The target is a DUF2285 domain-containing protein from Pseudomonadota.

Target sequence: MLRPRLDAPIADEPPNSDQLTDYDEVHVIHYVILLDAERDRVAWEDVAREALLIDPDREPARARRAYETHLARARWMANSGWQQMLRAGGVNDLRRHAPD

Starting nanobody, numbered sequentially along the chain: QVQLQESGGGLVAAGGSLRLSCAASGNNPRLIVFGWYRQAPGKERELVASILGDVMPYYADSVKGRFTISRDNAKNTVYLAMASLKPEDTAVYYCAANSDDSNVLNFDNPDGIDYWGQGTQVTVSS

Co-folded model of the target and the binder:
């Protein structure tokens, strides 16, 4: 069972899939942070440094790619992925899927 | 300690609209998921809609297109706008919320809910 964790390892790019992945389940709160930051017009460099833990001063291309790909995944999550996750009955709740 | 207070329920004719509100108060927890459950007579509580942050809504298939969930971040208040109401929507509606240190993916399971409101009756007459 996967649980969202802010301390989970962050990939340079999330999976690019039309389906939910384990990475998405673990990082759903990161996606919320990215969307909140975009709405509040926080600079992408600050988001990469603080949320994605990639220093844009040392690794600007890596940081920008991680920011852009995670933000795109977050938008997909908001439009489609979150609905899939809850409609399936929560992939982390084995009690709902286990035989009694 | 969080308290959730619903308002806006009542009696409405089929095809009508209602707007439910739920205000959170208490020890200033970091609530990150809000939602609405409902329980009709003789049935189990079911998730109707939820919102993660203020950016990721979910709707049960039975209400999609008719109900809209939204959140006012400044007031720590969540709303359920209910339109095109049907007699089948008759139920007690419960506000629910989870904090950011819960497993937010458990929000579709009543046993995984951190905080419940007291419930508000919605009755849709034919």

All structures and changes in binding described here are predictions, not measurements.

## Design 1: D101E

The change D101E lengthens an acidic side chain in the binder's CDR3, where Asp101 only grazes the target's Arg3. Predicted affinity holds. Glu101 hydrogen-bonds to Arg3 through its own backbone, which asks little of the longer side chain. The starting design remains the parent, the best so far.

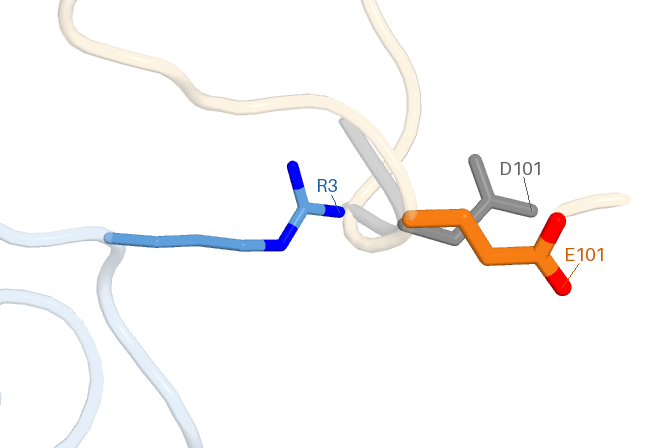
D101E beside target Arg3, with the old side chain gray, the new one orange and target residues blue. Each close-up shows one of several predicted models, with close polar atoms joined by dashes; only those that persist from model to model count as bonds in the text.

## Design 2: P57L and S102E

Pro57, in CDR2, brushes the target's Ala78, Trp82 and Gln83, while Ser102, in CDR3, has no lasting contact. Together, P57L and S102E are expected to strengthen the complex.

Leu57 keeps the same light contacts, Glu102 just reaches target Arg3 and Pro4, and the binder's Ser50 gains a hydrogen bond to target Trp82. Removing proline may let CDR2 settle differently, and an acid suits a nearby arginine, but their shares cannot be separated. This design becomes the parent.

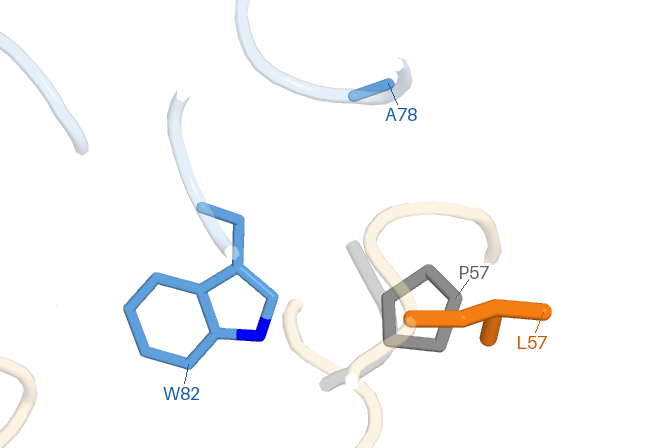
P57L with target Ala78 and Trp82.

## Design 3: M56K, L105S, N106I and D108Y

In CDR2, Met56 lies among the target's Tyr31, Val32, Leu35, Met77, Ala78 and Trp82. In CDR3, Leu105 rests against target Pro4, Glu25 and Met85, Asn106 has no steady partner, and Asp108 meets target Leu86, Gly89 and the Gly90 backbone.

Predicted binding falls far below the parent's, and no reliable pose emerges. Putting a charge and a small polar group at two largely hydrophobic contacts is a plausible cause, though any of the changes could contribute. None is kept.

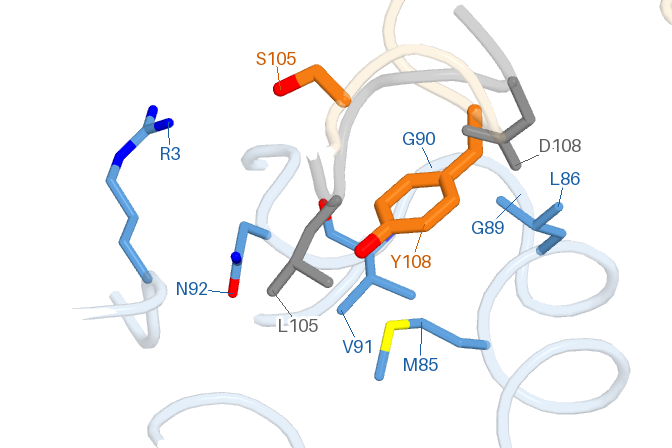
D108Y and L105S overlaid on the parent's pose, near target Arg3, Met85, Leu86 and Gly89.

## Design 4: Y59L

Tyr59, in CDR2, touches the target's Gln83 only lightly. As a result of Y59L, predicted affinity drops sharply, and the binder's placement becomes uncertain. So faint a contact does not explain the loss. The aromatic ring may instead support the nanobody's own structure, and it stays.

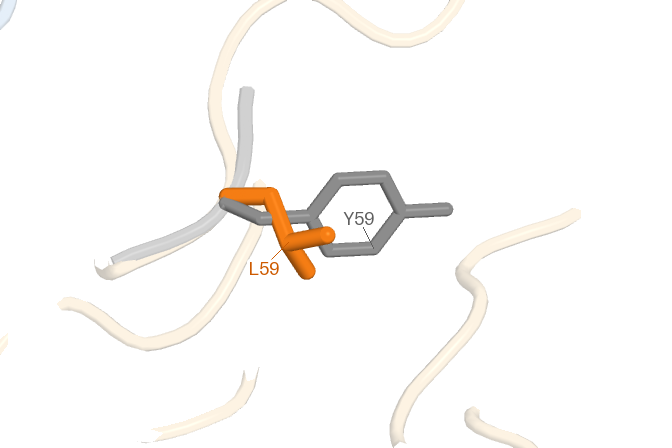
Y59L overlaid on the parent's pose, with no target residue close enough to draw.

## Design 5: L52V and N106D

Leu52, in CDR2, sits against the target's Val32 and Trp82, whereas Asn106 has no stable contact. The pair is expected to weaken the complex greatly, leaving no dependable pose. Valine is shorter and branches next to the backbone, so it may fail to fill leucine's space, although the new charge at 106 could also matter. Both are dropped.

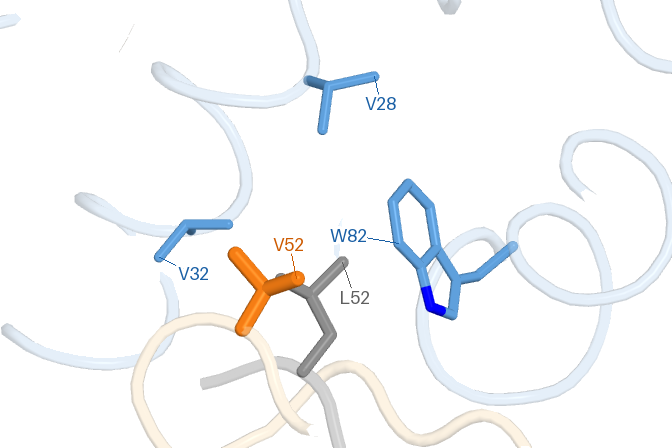
L52V with target Val28, Val32 and Trp82.

## Design 6: L57I and E102D

Leu57 skims the target's Ala78, Trp82 and Gln83, and Glu102 skims its Arg3 and Pro4. With these conservative changes, predicted binding is about level with the parent's.

Ile57 loses the touch on Ala78, while Asp102 forms a salt bridge with Arg3. An exposed ion pair often earns little because both charges must give up water, which may be the case here. The parent stays.

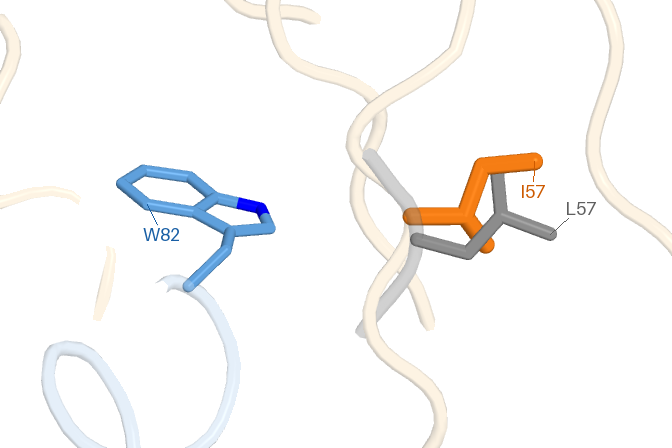
L57I beside target Trp82.

## Design 7: M56I

M56I acts alone on the methionine nestled among target Tyr31, Val32, Leu35, Met77, Ala78 and Trp82, whose backbone also hydrogen-bonds to Trp82. Predicted affinity decreases steeply, with no trustworthy pose.

Isoleucine is just as hydrophobic, so shape is the likely issue. Methionine's slender, flexible chain can thread between helices where a shorter, branched one may not fit. Met56 is retained.

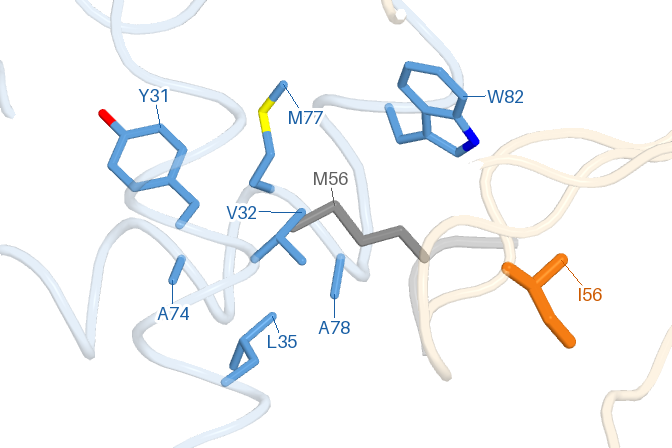
M56I overlaid on the parent's pose, among target Tyr31, Val32, Leu35, Met77, Ala78 and Trp82.

## Design 8: V55N and M56N

Val55 grazes the target's Leu35 and Ala78 at the edge of the pocket that holds the binder's Met56. Making both positions asparagine is expected to weaken the complex, and the pose is again unresolved. Short polar amides probably suit this nonpolar surface poorly, in keeping with the other replacements of Met56. Neither is kept.

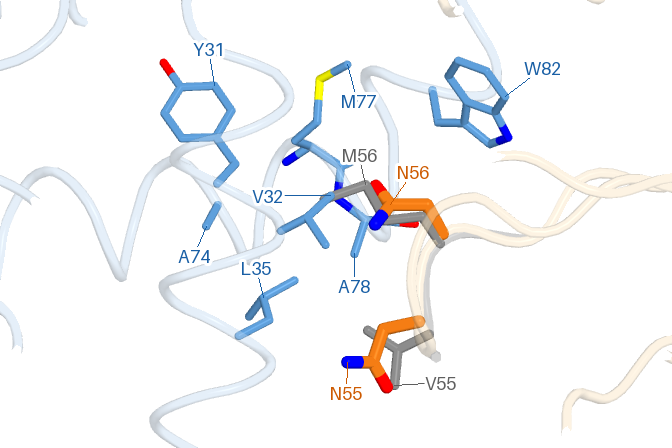
V55N and M56N near target Tyr31, Val32, Leu35, Ala78 and Trp82.

## Design 9: Y58I and D108N

Tyr58, in CDR2, lies against the target's Gln83 and Leu86. Asp108 also meets Leu86, along with target Gly89 and the Gly90 backbone. Predicted binding is far down on the parent, and the complex cannot be modelled with confidence.

Losing tyrosine's broad ring seems the likelier cause, since asparagine keeps aspartate's shape, but neither change is tested alone. The parent stands.

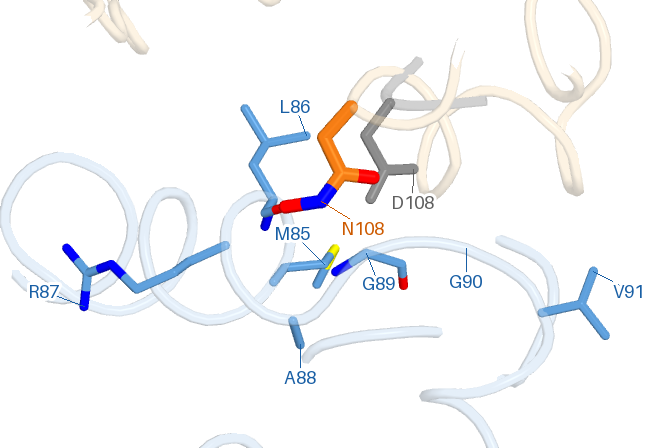
D108N beside target residues Met85 to Val91.

## Design 10: L52F and D54R

Leu52 contacts the target's Val32 and Trp82. Asp54, also in CDR2, forms a salt bridge with target Arg39 but sits near the like-charged Asp36. With L52F and D54R, predicted affinity is about unchanged.

Phe52 extends to target Val28 and Ile29, and Arg54 forms salt bridges with target Asp36 and Asp40. However, the binder's Ser50 and Met56 lose their hydrogen bonds to Trp82, and Met56 loses contact with target Tyr31. Gains and losses may cancel, and the changes are not kept.

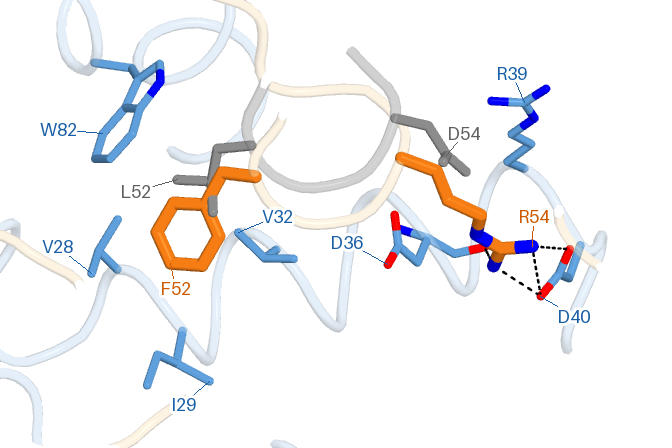
L52F and D54R with target Val28, Ile29, Val32, Asp36, Arg39, Asp40 and Trp82.

## Design 11: S50K, Y59N and D101E

In the parent, Ser50 hydrogen-bonds to the target's Trp82, Tyr59 brushes its Gln83, and Asp101 leans on its Ile29. The trio is expected to weaken the complex severely, and no convincing pose is found.

D101E was harmless in design 1, so suspicion falls on the others. Lysine may crowd Trp82, and removing Tyr59 has already proved costly in the predictions. All are discarded.

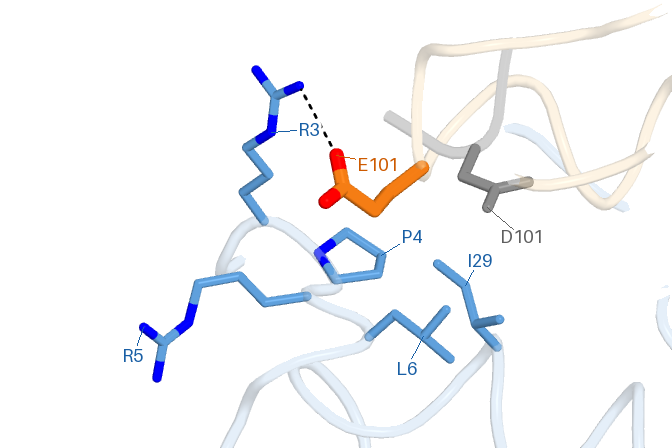
D101E with target Arg3, Pro4, Arg5, Leu6 and Ile29.

## Design 12: V55A

V55A trims the CDR2 valine that lightly touches the target's Leu35 and Ala78. Predicted binding rises above the parent's. Ala55 makes the same faint contacts, so these do not explain the gain. A smaller, unbranched residue may ease the loop's turn next to Met56. This is the new parent.

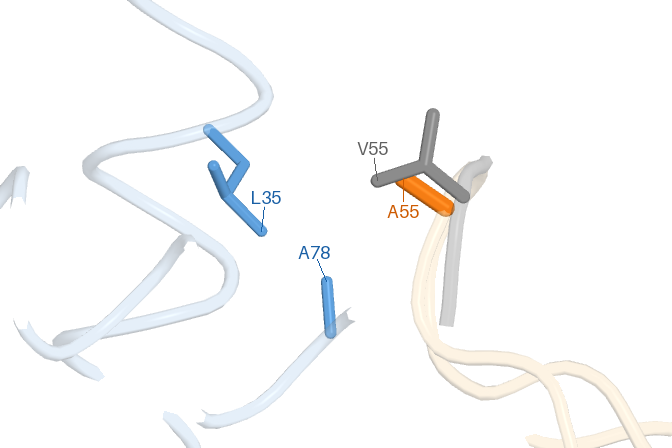
V55A with target Leu35 and Ala78.

## Design 13: S50Y, L52M, Y58T and V104E

Ser50 and Leu52 both engage the target's Trp82, with Leu52 also on its Val32. Tyr58 covers target Gln83, Leu86 and Arg87, and Val104, in CDR3, meets target Pro4. As a result of the four changes, predicted affinity falls a long way.

The binder shifts. Tyr50 presses on Trp82, Met52 leaves it for target Val28 and Val32, Thr58 only grazes target Leu86 and Leu94, and Glu104 lies against target Arg3. New hydrogen bonds appear, but the binder's Met56 loses target Tyr31 and Leu35. The disrupted hydrophobic core probably outweighs the additions, and nothing is kept.

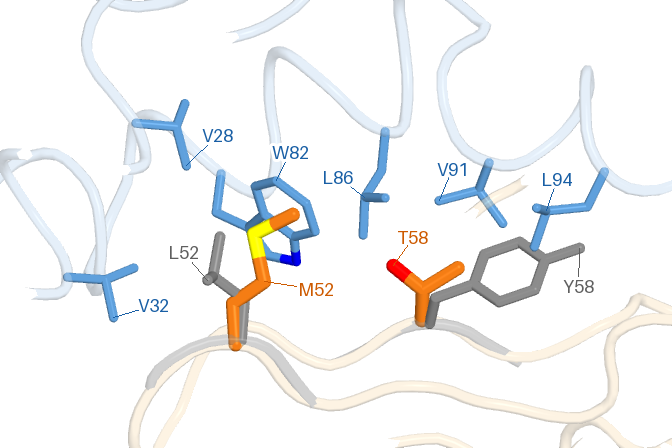
Y58T and L52M near target Val28, Val32, Trp82, Leu86 and Leu94, with the parent overlaid on the new pose.

## Design 14: N106Q and D108R

Asn106 just reaches the target's Met1, while Asp108 contacts its Leu86 and hydrogen-bonds to its Gly89 backbone. These CDR3 changes are expected to strengthen the complex.

Gln106 now rests against Met1, and Arg108 lies along Leu86 and Gly89. Longer side chains offer more surface, and arginine's positive charge may suit the backbone carbonyls exposed at the end of the target's helix. Either change could be responsible, and both pass to the new parent.

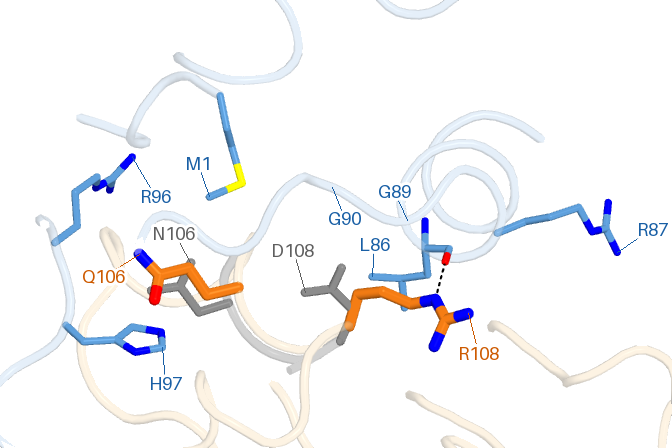
D108R and N106Q with target Met1, Leu86, Arg87, Gly89 and Gly90.

## Design 15: V33M, D54G and D101E

Val33, in CDR1, touches the target's Trp82. Asp54 pairs with target Arg39 while close to Asp36, and Asp101 contacts target Ile29. Predicted binding is up on the parent.

Met33 lightly touches Trp82 and target Leu86, Gly54 hydrogen-bonds through its backbone to Asp36, and Glu101 stays on Ile29. The binder's Leu105 trades target Pro4 for Trp82 and Leu86, and its Arg108 gains a hydrogen bond to the target's Arg87 backbone. Relief of the repulsion with Asp36 may help, as may the repacking around Trp82. All three changes carry forward.

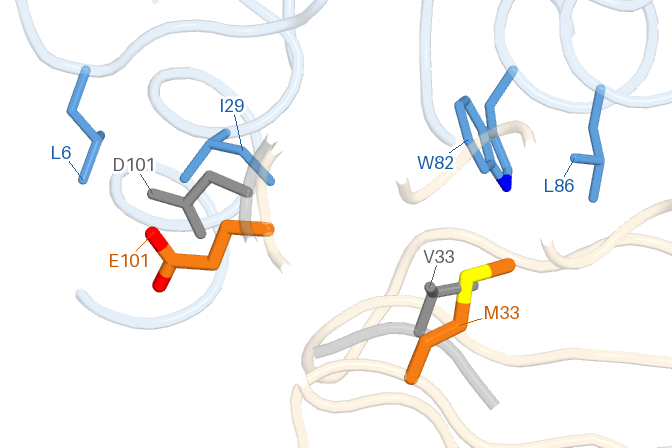
D101E and V33M with target Leu6, Ile29, Trp82 and Leu86.

## Design 16: R30K and I32W

Neither Arg30 nor Ile32, both in CDR1, has a steady contact with the target. With R30K and I32W, predicted affinity holds. Lys30 remains unengaged, while Trp32 spreads over the target's Ile29, Val32 and Ile33, and the binder's Met33 settles against target Leu86. Covering that hydrophobic patch looks favorable, so the contacts do not explain the flat result. The parent is unchanged.

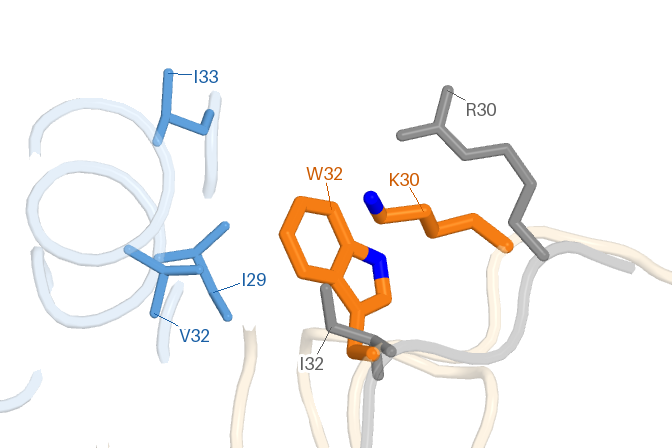
I32W and R30K with target Ile29, Val32 and Ile33.

## Design 17: G53S, A55K, L57F and R108Y

In CDR2, Gly53 grazes the target's Val32 and Asp36, Ala55 rests on its Leu35, and Leu57 brushes its Trp82 and Gln83. Arg108 contacts target Leu86 and Gly89 and hydrogen-bonds to the Leu86 and Arg87 backbone. The set is expected to weaken the complex greatly.

Ser53 meets Val32 and Phe57 stays peripheral, but Lys55 loses Leu35. Tyr108 touches target Leu86 and Val91 without arginine's hydrogen bonds, and the binder's Tyr58, Tyr59 and Leu105 each lose an interaction. Crowding in CDR2 and a looser hold on the helix end may both contribute. None is kept.

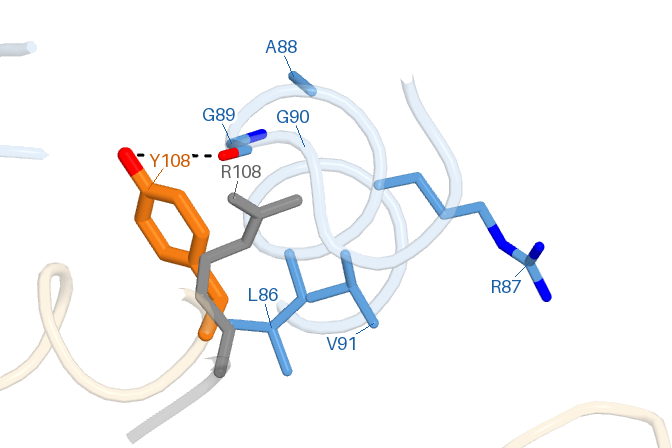
R108Y beside target residues Leu86 to Val91.

## Design 18: I32W

I32W is now tried alone, again replacing an isoleucine with no stable target contact. Predicted binding is flat against the parent. Trp32 once more covers target Ile29, Val32 and Ile33, while the binder's Met56 and Glu102 pick up target Val28 and Arg3, respectively. R30K was therefore probably not masking a gain in design 16. The parent stays.

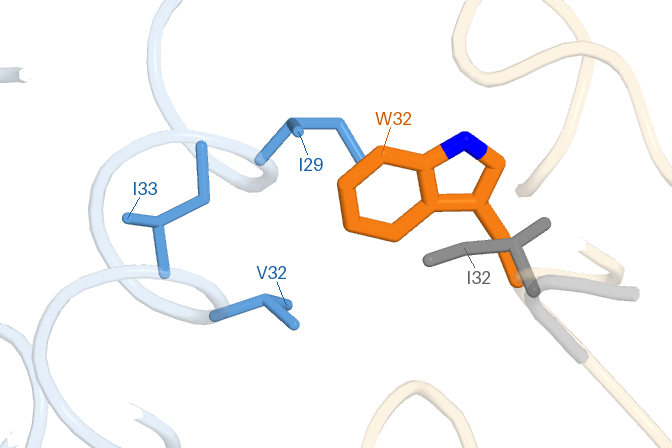
I32W with target Ile29, Val32 and Ile33.

## Design 19: I32W, N98L, N103K and G112A

I32W is joined by three CDR3 changes. Ile32, Asn98 and Gly112 have no lasting target contact, and Asn103 only skims the target's Arg3. As a result of the combination, predicted affinity increases.

Trp32 covers the same patch, while Leu98, Lys103 and Ala112 make no steady contact. The binder's Val104 gains target Ile29, Leu105 swaps target Leu86 for Pro4, and Arg108 shifts from target Gly89 toward Arg87, losing its hydrogen bond to Leu86. Since I32W alone was neutral, one or more of the CDR3 changes probably matter, perhaps by shaping the loop. All four are kept.

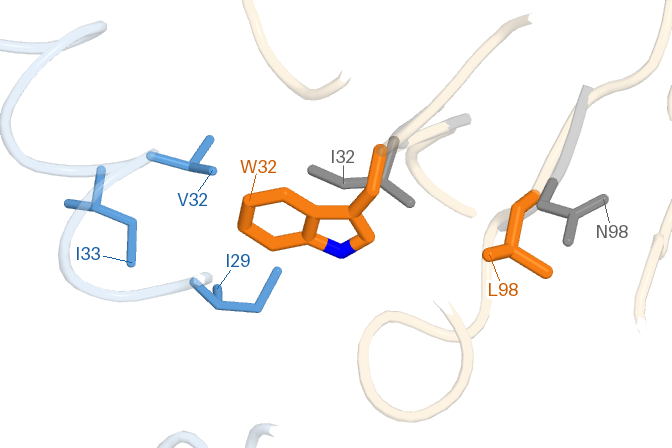
I32W and N98L with target Ile29, Val32 and Ile33.

## What the target favors

Design 19 is the best overall, with a confidently modelled interface and predicted binding far better than at the start. It carries I32W, V33M, D54G, V55A, P57L, N98L, D101E, S102E, N103K, N106Q, D108R and G112A.

Final sequence: QVQLQESGGGLVAAGGSLRLSCAASGNNPRLWMFGWYRQAPGKERELVASILGGAMLYYADSVKGRFTISRDNAKNTVYLAMASLKPEDTAVYYCAALSDEEKVLQFRNPDAIDYWGQGTQVTVSS

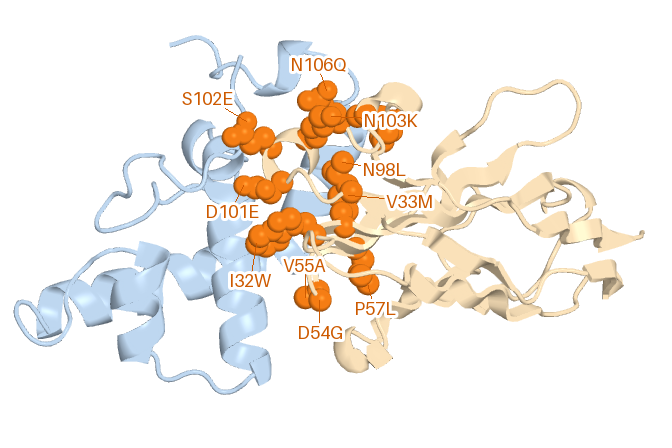
The whole final complex, with the target pale blue, the binder pale orange and side chains that differ from the start as orange spheres.

The predictions favor a close hydrophobic fit around the target's Val32 and Trp82. The binder's Met56 supplies a long, flexible, unbranched side chain that also reaches target Tyr31, Leu35 and Ala78. Leu52, Met33, Val104 and Leu105 complete the nonpolar surroundings of Trp82, and position 52 appears to need at least leucine's bulk. The models also favor keeping the aromatic Tyr58 over target Gln83, Leu86 and Arg87, and Tyr59 beside it despite its modest contact.

At the rim, they favor alanine at binder position 55 and, with less certainty because the changes came in groups, glycine at 54 next to target Asp36 and arginine at 108 against the helix end. The final model also has salt bridges from binder Arg30 to target Asp36 and from binder Asp61 to target Arg87, neither tested alone.

The predictions disfavor branched or polar replacements for Met56, loss of either tyrosine and, more tentatively, large residues at 50 or 55. Extra contacts do not ensure a gain: new salt bridges at 54 and 102, and Trp32 on its own, all come in designs whose predicted binding stays level.